The target is Mediator of RNA polymerase II transcription subunit 31, from Archosauria.

Target sequence: METDDTGNRLRFQLELEFVQCLANPNYLNFLAQRGYFKDKAFVNYLKYLLYWKEPEYAKYLKYPQCLHMLELLQYEHFRKELVNAQCAKFIDEQQILHWQHYSRKRMRLQQALAEQQQQNNTSVK

Starting minibinder: PSASTRAMIRMVRRILRLARRRLRRLRRAADDDGDDDEVEERIELLEALIDSLEAFLEYLRSQ

Folding the sequences together gives this model.
Amino acid sequence: METDDTGNRLRFQLELEFVQCLANPNYLNFLAQRGYFKDKAFVNYLKYLLYWKEPEYAKYLKYPQCLHMLELLQYEHFRKELVNAQCAKFIDEQQILHWQHYSRKRMRLQQALAEQQQQNNTSVK
Amino acid sequence: PSASTRAMIRMVRRILRLARRRLRRLRRAADDDGDDDEVEERIELLEALIDSLEAFLEYLRSQ
């Protein structure tokens, strides 16, 4: 069906752009609120897109943080949490911090996660 | 709209152009080959993808 070079290139170009759109937490919140994650075909498509994790595909990504979002999207709990707009806001803030401090991103991310764990232990929600 | 919102609008528009092109090709394939369940499943998924992105584009423009 899509065995010719033109069809395969179109599929590749579409999936390249779409998988990176998943890095946008507002789009993810939108999808969650509109019920798209309840569609099993849509969720299976997200699983199919995991092939972009392979180095030969990942090298084309301008927004490689989309892969982290794609991995989280495989968990039903995460998809359910995305209905809450505060979840999207938290993810957006973490992405900004991550990119602003790329050369030290691992240390800042580890500190932010440790602070998040400490904040959870000291905060009553 | 902010610069990041305008960039997202451009990205969504590009995705929509690609998705609409692919949908046309899949619909032609379905017409030529008849009842291919795999092609019909791909068409339905692509239509849902387009619907979600068109609605999201409207949301982005309203900000």
């Amino acid at each position: 069906m899509e065995t010719d070079d033109t069809g395969n290139r179109l599929r590749f170009q579409l999936e390249l752009e779409f998988v990176q759109c998943l890095a946008n937490p507002n789009y993810l919140n939108f999808l969650a609120q509109r019920g798209y994650f309840k569609d099993k075909a849509f969720v299976n498509y997200l699983k199919y897109l995991l092939y972009w994790k392979e180095p030969e595909y990942a090298k084309y990504l301008k927004y490689p943080q989309c892969l982290h979002m794609l991995e989280l999207l495989q968990y039903e709990h995460f998809r359910k949490e995305l209905v809450n707009a505060q979840c999207a806001k938290f993810i957006d803030e973490q992405q900004i911090l991550h990119w602003q401090h790329y050369s030290r991103k691992r240390m800042r991310l580890q500190q932010a996660l440790a602070e998040q764990q400490q904040q959870n232990n000291t905060s009553v929600k | 709209p902010s610069a990041s919102t305008r960039a997202m609008i451009r990205m969504v528009r590009r995705i929509l152009r690609l998705a609409r092109r692919r949908l046309r090709r899949l619909r032609r394939a379905a017409d030529d080959d008849g009842d291919d369940d795999e092609v019909e499943e791909r068409i339905e998924l692509l239509e849902a993808l387009i619907d979600s992105l068109e609605a999201f584009l409207e949301y982005l423009r309203s900000q």

Every structure and binding change described here is a computational prediction, not a measurement.

The first mutant is L18→R/D51→V. In the starting binder, the initial incumbent, L18 on helix 1 packs against target L10, Q13 and L14, while D51 on helix 2 grazes target Y36. Predicted affinity is much lower. The binder sits differently, with R18 only skimming the target and V51 meeting target F42. A charged side chain probably suits the leucine patch poorly, though either edit could be responsible.

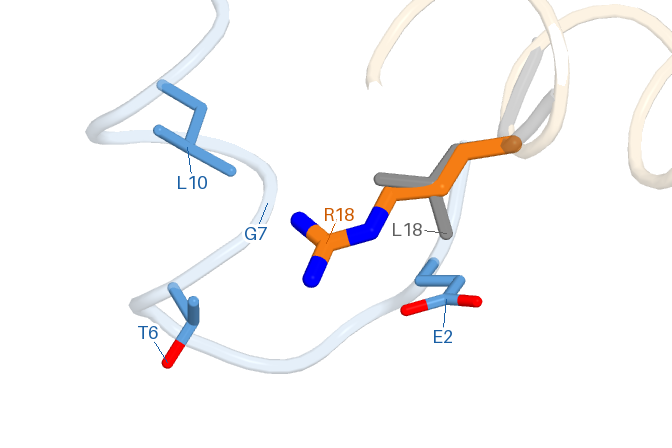
L18→R near target E2, T6, G7 and L10, with the old binder laid onto the new pose (old side chain gray, new orange, target residues blue). Here and below, any dashes link polar atoms that lie close in one sampled model; the discussion ignores those that don't recur across predictions.

R21→Y/R22→L replaces two helix 1 arginines that rest on target L10. Binder R22 also contacts target R11 and forms a salt bridge with target E2. This mutant has far lower predicted affinity. It cannot be placed reliably on the target, so loss of the salt bridge is only a possible cause.

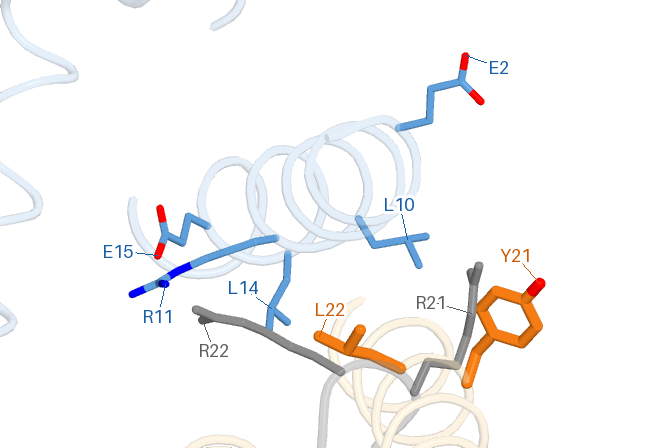
R21→Y/R22→L with target E2, L10, R11, L14 and E15.

M8→D/F56→N alters both helices: binder M8 lies against target N24, and binder F56 against target N26, Y27 and F30. Predicted affinity drops steeply, and no dependable pose emerges. A small polar asparagine is unlikely to replace a phenyl ring among aromatic neighbours, although the new charge at position 8 may also count.

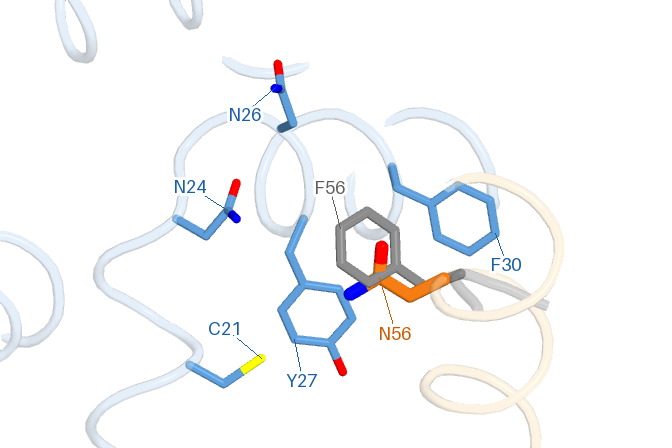
F56→N, overlaid on the earlier pose, with target C21, N24, N26, Y27 and F30.

A48→G/L49→Y changes adjacent helix 2 residues, of which A48 brushes target Y36 and L49 packs against target F18. The result is much lower predicted affinity, with no clear binding mode. Tyrosine may be too bulky for the leucine's site, and glycine may loosen the helix.

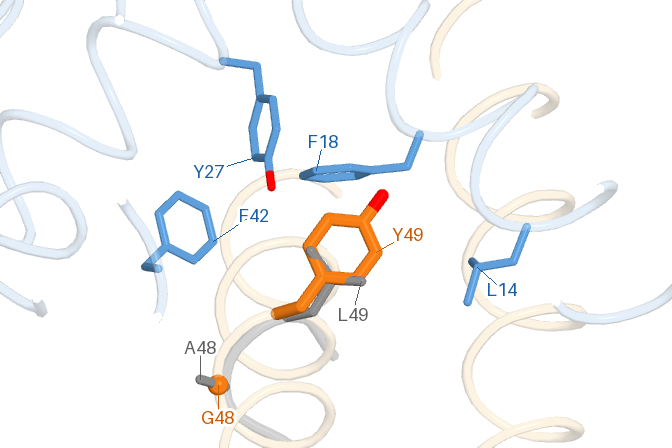
A48→G/L49→Y, overlaid on the earlier pose, with target L14, F18, Y27 and F42.

In M8→N/L26→K, the replaced helix 1 residues contact target N24 and E2, respectively. Predicted affinity is lower. Binder N8 hardly reaches target N24, and K26 finds no lasting partner. Binder R25 also trades its salt bridge with target D4 for a hydrogen bond to the backbone of target T3. Thinner packing toward both ends of the helix plausibly contributes.

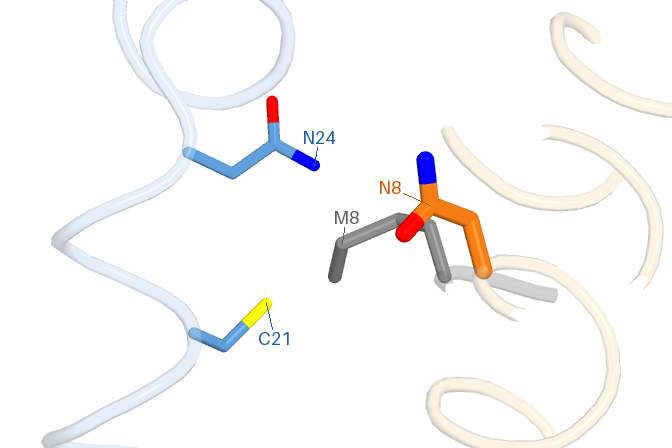
M8→N beside target C21 and N24.

R42→E/A55→M edits helix 2, where R42 has no consistent target contact and A55 sits against target F30. Predicted affinity falls far below the incumbent's, and the binder's placement is uncertain. Methionine may crowd the aromatic ring, or the charge reversal may be unfavourable near the target's acidic N-terminus.

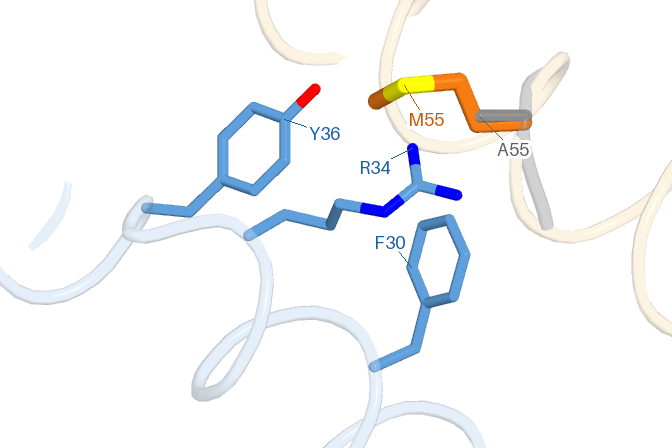
A55→M, overlaid on the earlier pose, with target F30, R34 and Y36.

L18→M/L53→H exchanges two binder leucines, the first lying on target L10, Q13 and L14 and the second on target Y27. The pair gives much lower predicted affinity. With no trustworthy pose, contacts cannot show whether the flexible methionine or the more polar histidine is at fault.

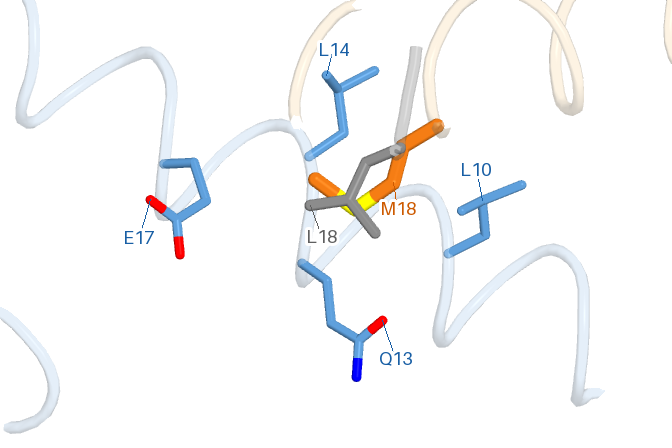
L18→M among target L10, Q13, L14 and E17.

L18→V/A48→G shortens that same helix 1 leucine and removes the binder methyl group near target Y36. Predicted affinity is sharply lower. V18 keeps the leucine's partners and G48 still grazes target Y36, but binder I15 loses target F18 while binder L49 gains target F42 and Y45. These modest changes do not explain so large a loss; the weaker helix preference of both new residues may matter.

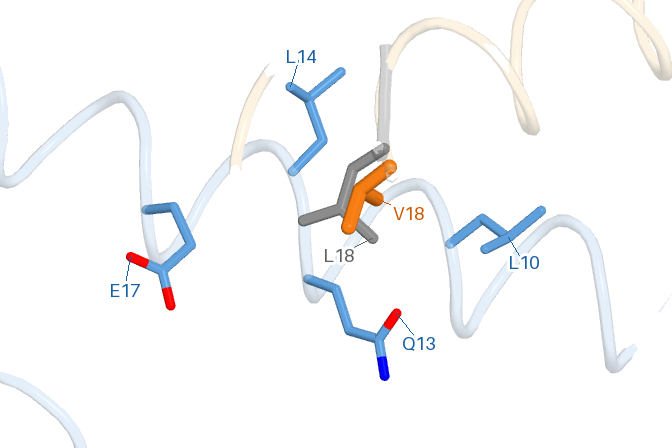
L18→V among target L10, Q13, L14 and E17.

M11→Q/L45→I replaces a helix 1 methionine that touches target C21 and Y63, and a helix 2 leucine that touches target F42 and Y45. Predicted affinity is higher, and this mutant becomes the incumbent. Q11 lightly contacts target E17, Q20 and C21, while I45 packs against target A41 and Y45. Glutamine may suit its partly polar surroundings while isoleucine preserves a hydrophobic contact, but neither edit can be credited alone.

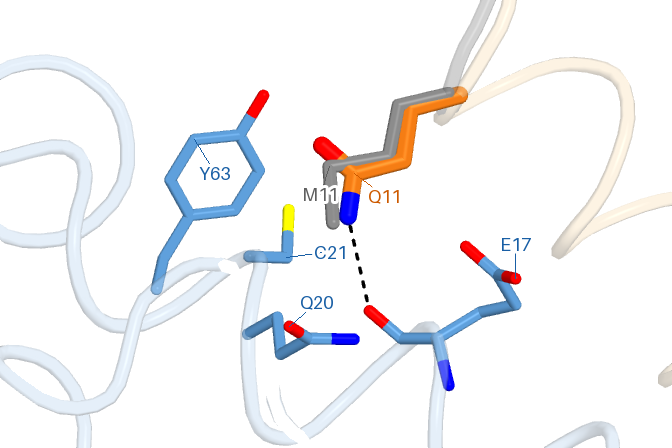
M11→Q with target E17, Q20, C21 and Y63.

On this new background comes R25→Y/S52→I. Binder R25 forms a salt bridge with target D4 and touches target T6, while S52 on helix 2 makes a hydrogen bond to target Y27 and a backbone hydrogen bond with target Y36. Predicted affinity is far lower. The pose shifts: Y25 lies on target T6 and L10, I52 lies on target Y36 and F42, and binder I15 and L18 lose some of their packing. The new nonpolar contacts apparently fail to compensate for the lost polar bonds and the displacement.

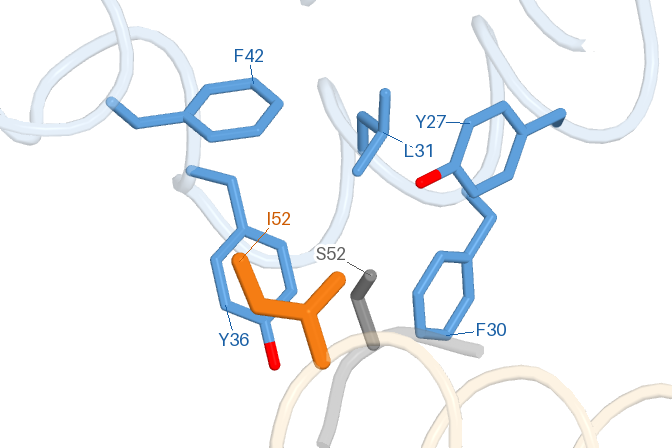
S52→I with target Y27, F30, L31, Y36 and F42.

L26→R/S52→Y changes the binder leucine beside target E2 and the serine that bridges target Y27 and Y36. A large fall in predicted affinity follows, and the complex has no well-defined arrangement. Taken with the isoleucine mutant, this suggests limited room at position 52, although both carry a second edit.

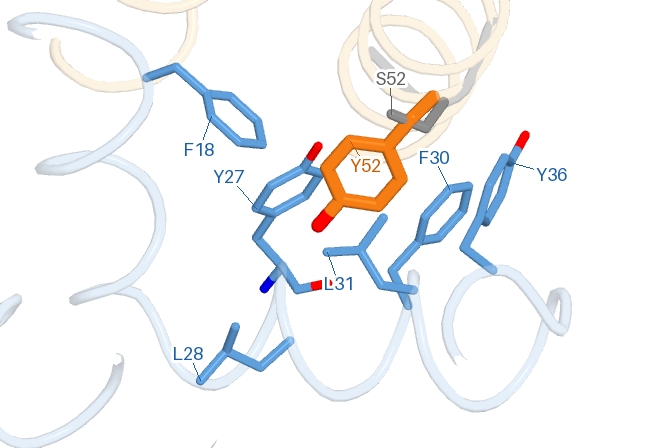
S52→Y, overlaid on the earlier pose, with target F18, Y27, L28, F30, L31 and Y36.

D36→E/L46→N involves two light contacts, binder loop residue D36 with target M1 and helix 2 residue L46 with target L14. Predicted affinity is much lower, and no reliable pose is found. Such faint contacts do not account for the loss. L46 may help hold the binder's helices together, a role asparagine would fill poorly.

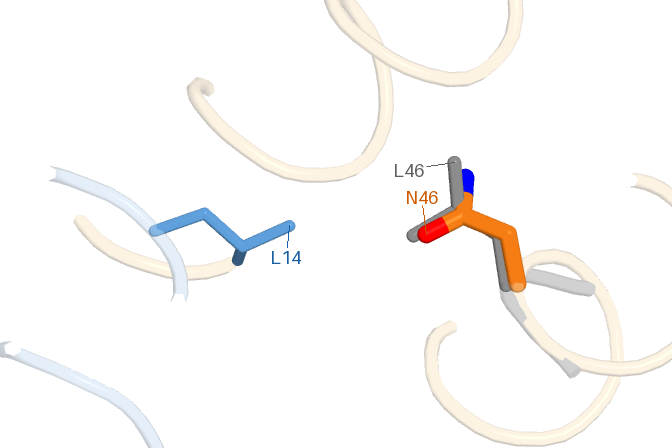
L46→N, overlaid on the earlier pose, beside target L14.

R22→Y/L53→N replaces the binder arginine paired with target E2 and the leucine resting on target Y27. Predicted affinity is essentially unchanged, so the incumbent stays. Y22 gives up the salt bridge but still packs against target L10 and R11. N53 keeps contact with target Y27 and hydrogen-bonds to it, while binder S52 loses its own bond to that tyrosine. Gains and losses, including small packing changes elsewhere, may cancel.

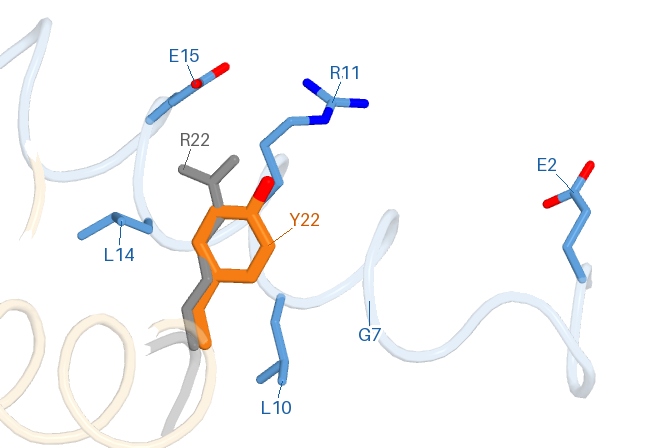
R22→Y with target E2, G7, L10, R11, L14 and E15.

A19→L/D36→E enlarges the helix 1 alanine facing target L14 and lengthens the loop aspartate near target M1. This mutant's predicted affinity is far lower, and its position on the target is unresolved. Leucine may prevent the close approach that alanine allows, but D36→E, now present in two large losses, cannot be excluded.

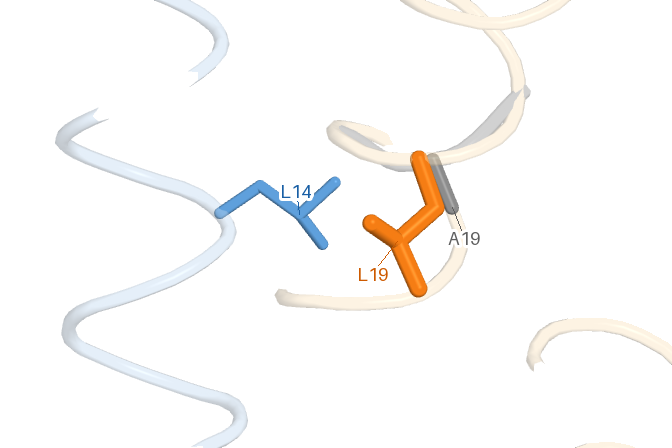
A19→L, overlaid on the earlier pose, beside target L14.

L49→Y/L53→Q substitutes the helix 2 leucines that meet target F18 and Y27, respectively. Predicted affinity drops heavily, with no convincing pose. Because a polar amide at position 53 is tolerated in one mutant, and L49→Y accompanies a large loss both times, the tyrosine is the likelier cause.

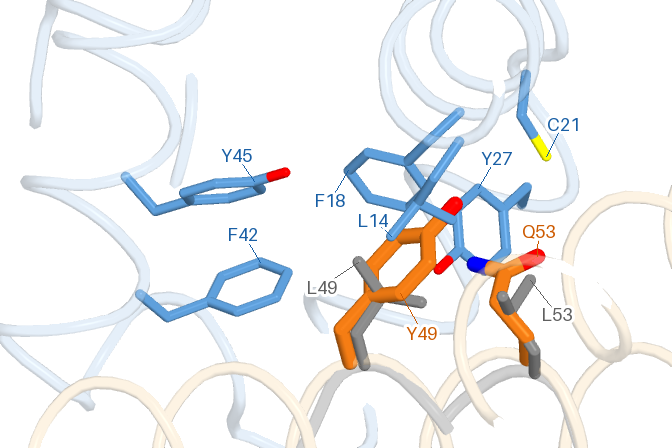
L49→Y/L53→Q, overlaid on the earlier pose, with target L14, F18, C21, Y27, F42 and Y45.

R22→L/D36→S revisits the binder arginine that pairs with target E2 and the loop residue that brushes target M1. Predicted affinity is lower than the incumbent's. L22 retains packing against target L10 and R11 without the salt bridge, and S36 has no stable contact. The missing bridge may matter here, whereas in R22→Y/L53→N the larger ring or the partner edit could offset it.

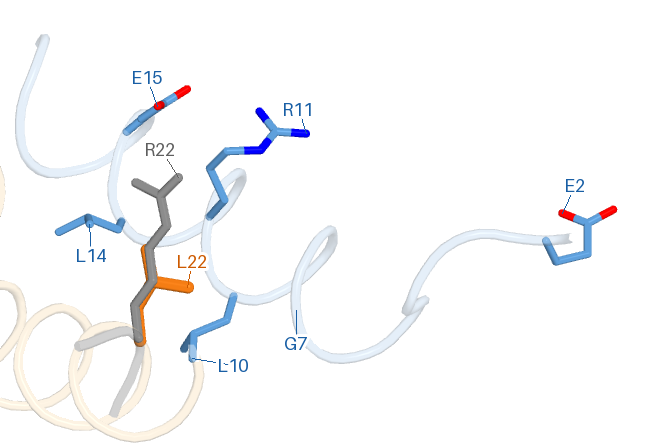
R22→L with target E2, G7, L10, R11, L14 and E15.

In Q11→E/R42→Q, the outgoing binder glutamine lies at the edge of target E17, Q20 and C21, and the arginine just reaches target M1 and E2. The edits lower predicted affinity. E11 puts a negative charge close to target E17, and Q42 grazes only target M1. Repulsion is a likely reason, since both edits make the binder more negative near acidic target residues.

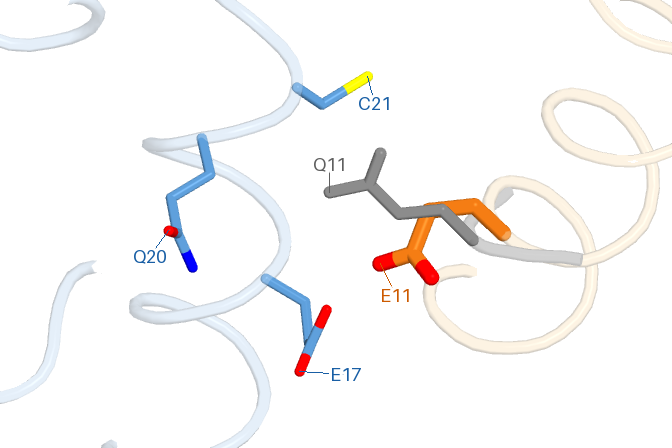
Q11→E with target E17, Q20 and C21.

I15→V/A55→G trims one residue on each helix: binder I15 packs against target E17, F18 and C21, and binder A55 against target F30. Predicted affinity is higher, and both edits are kept. V15 holds on to target E17 and F18, while G55 scarcely meets target F30. Binder Q11 now hydrogen-bonds to target E17, binder L18 also reaches that glutamate, and binder R22 gains target L14, although binder R25 leaves target T6. The smaller residues may let helix 1 settle closer, but their separate effects are unknown.

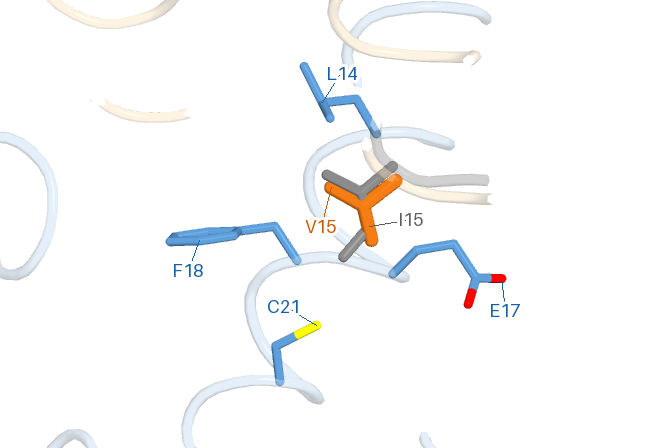
I15→V among target L14, E17, F18 and C21.

The best design overall carries M11→Q/I15→V/L45→I/A55→G. Its interface is modelled with confidence, and its predicted affinity is much higher than that of the start.

Final sequence: PSASTRAMIRQVRRVLRLARRRLRRLRRAADDDGDDDEVEERIEILEALIDSLEGFLEYLRSQ

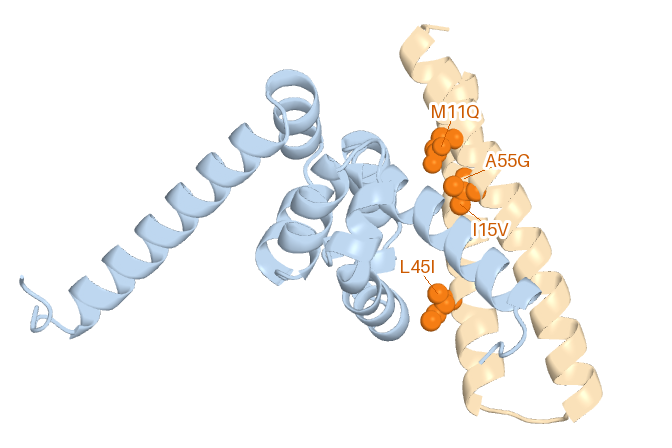
The final complex, with the target pale blue, the binder pale orange and the side chains that differ from the start as orange spheres.

The predictions favor a binder that covers two hydrophobic patches with closely fitted side chains, although every preference is inferred from paired edits. On helix 1, V15, L18 and a small A19 cover target L10, L14 and F18. Polar and basic binder residues address the surrounding acids: neutral Q11 and positive R14 engage target E17, R22 pairs with target E2, and R25 with target D4.

On helix 2, the predictions favor hydrophobic residues against the target's aromatic rings: I45 on target Y45, L49 on target F18, and F56 on target Y27 and F30. Binder position 52 suits a small hydrogen-bonding residue, 53 accepts leucine or possibly asparagine, and 55 suits glycine or alanine. They disfavor added bulk at binder positions 19, 49, 52 and 55, replacement of L18, polar residues at 8, 46 and 56, and a negative charge facing target E17.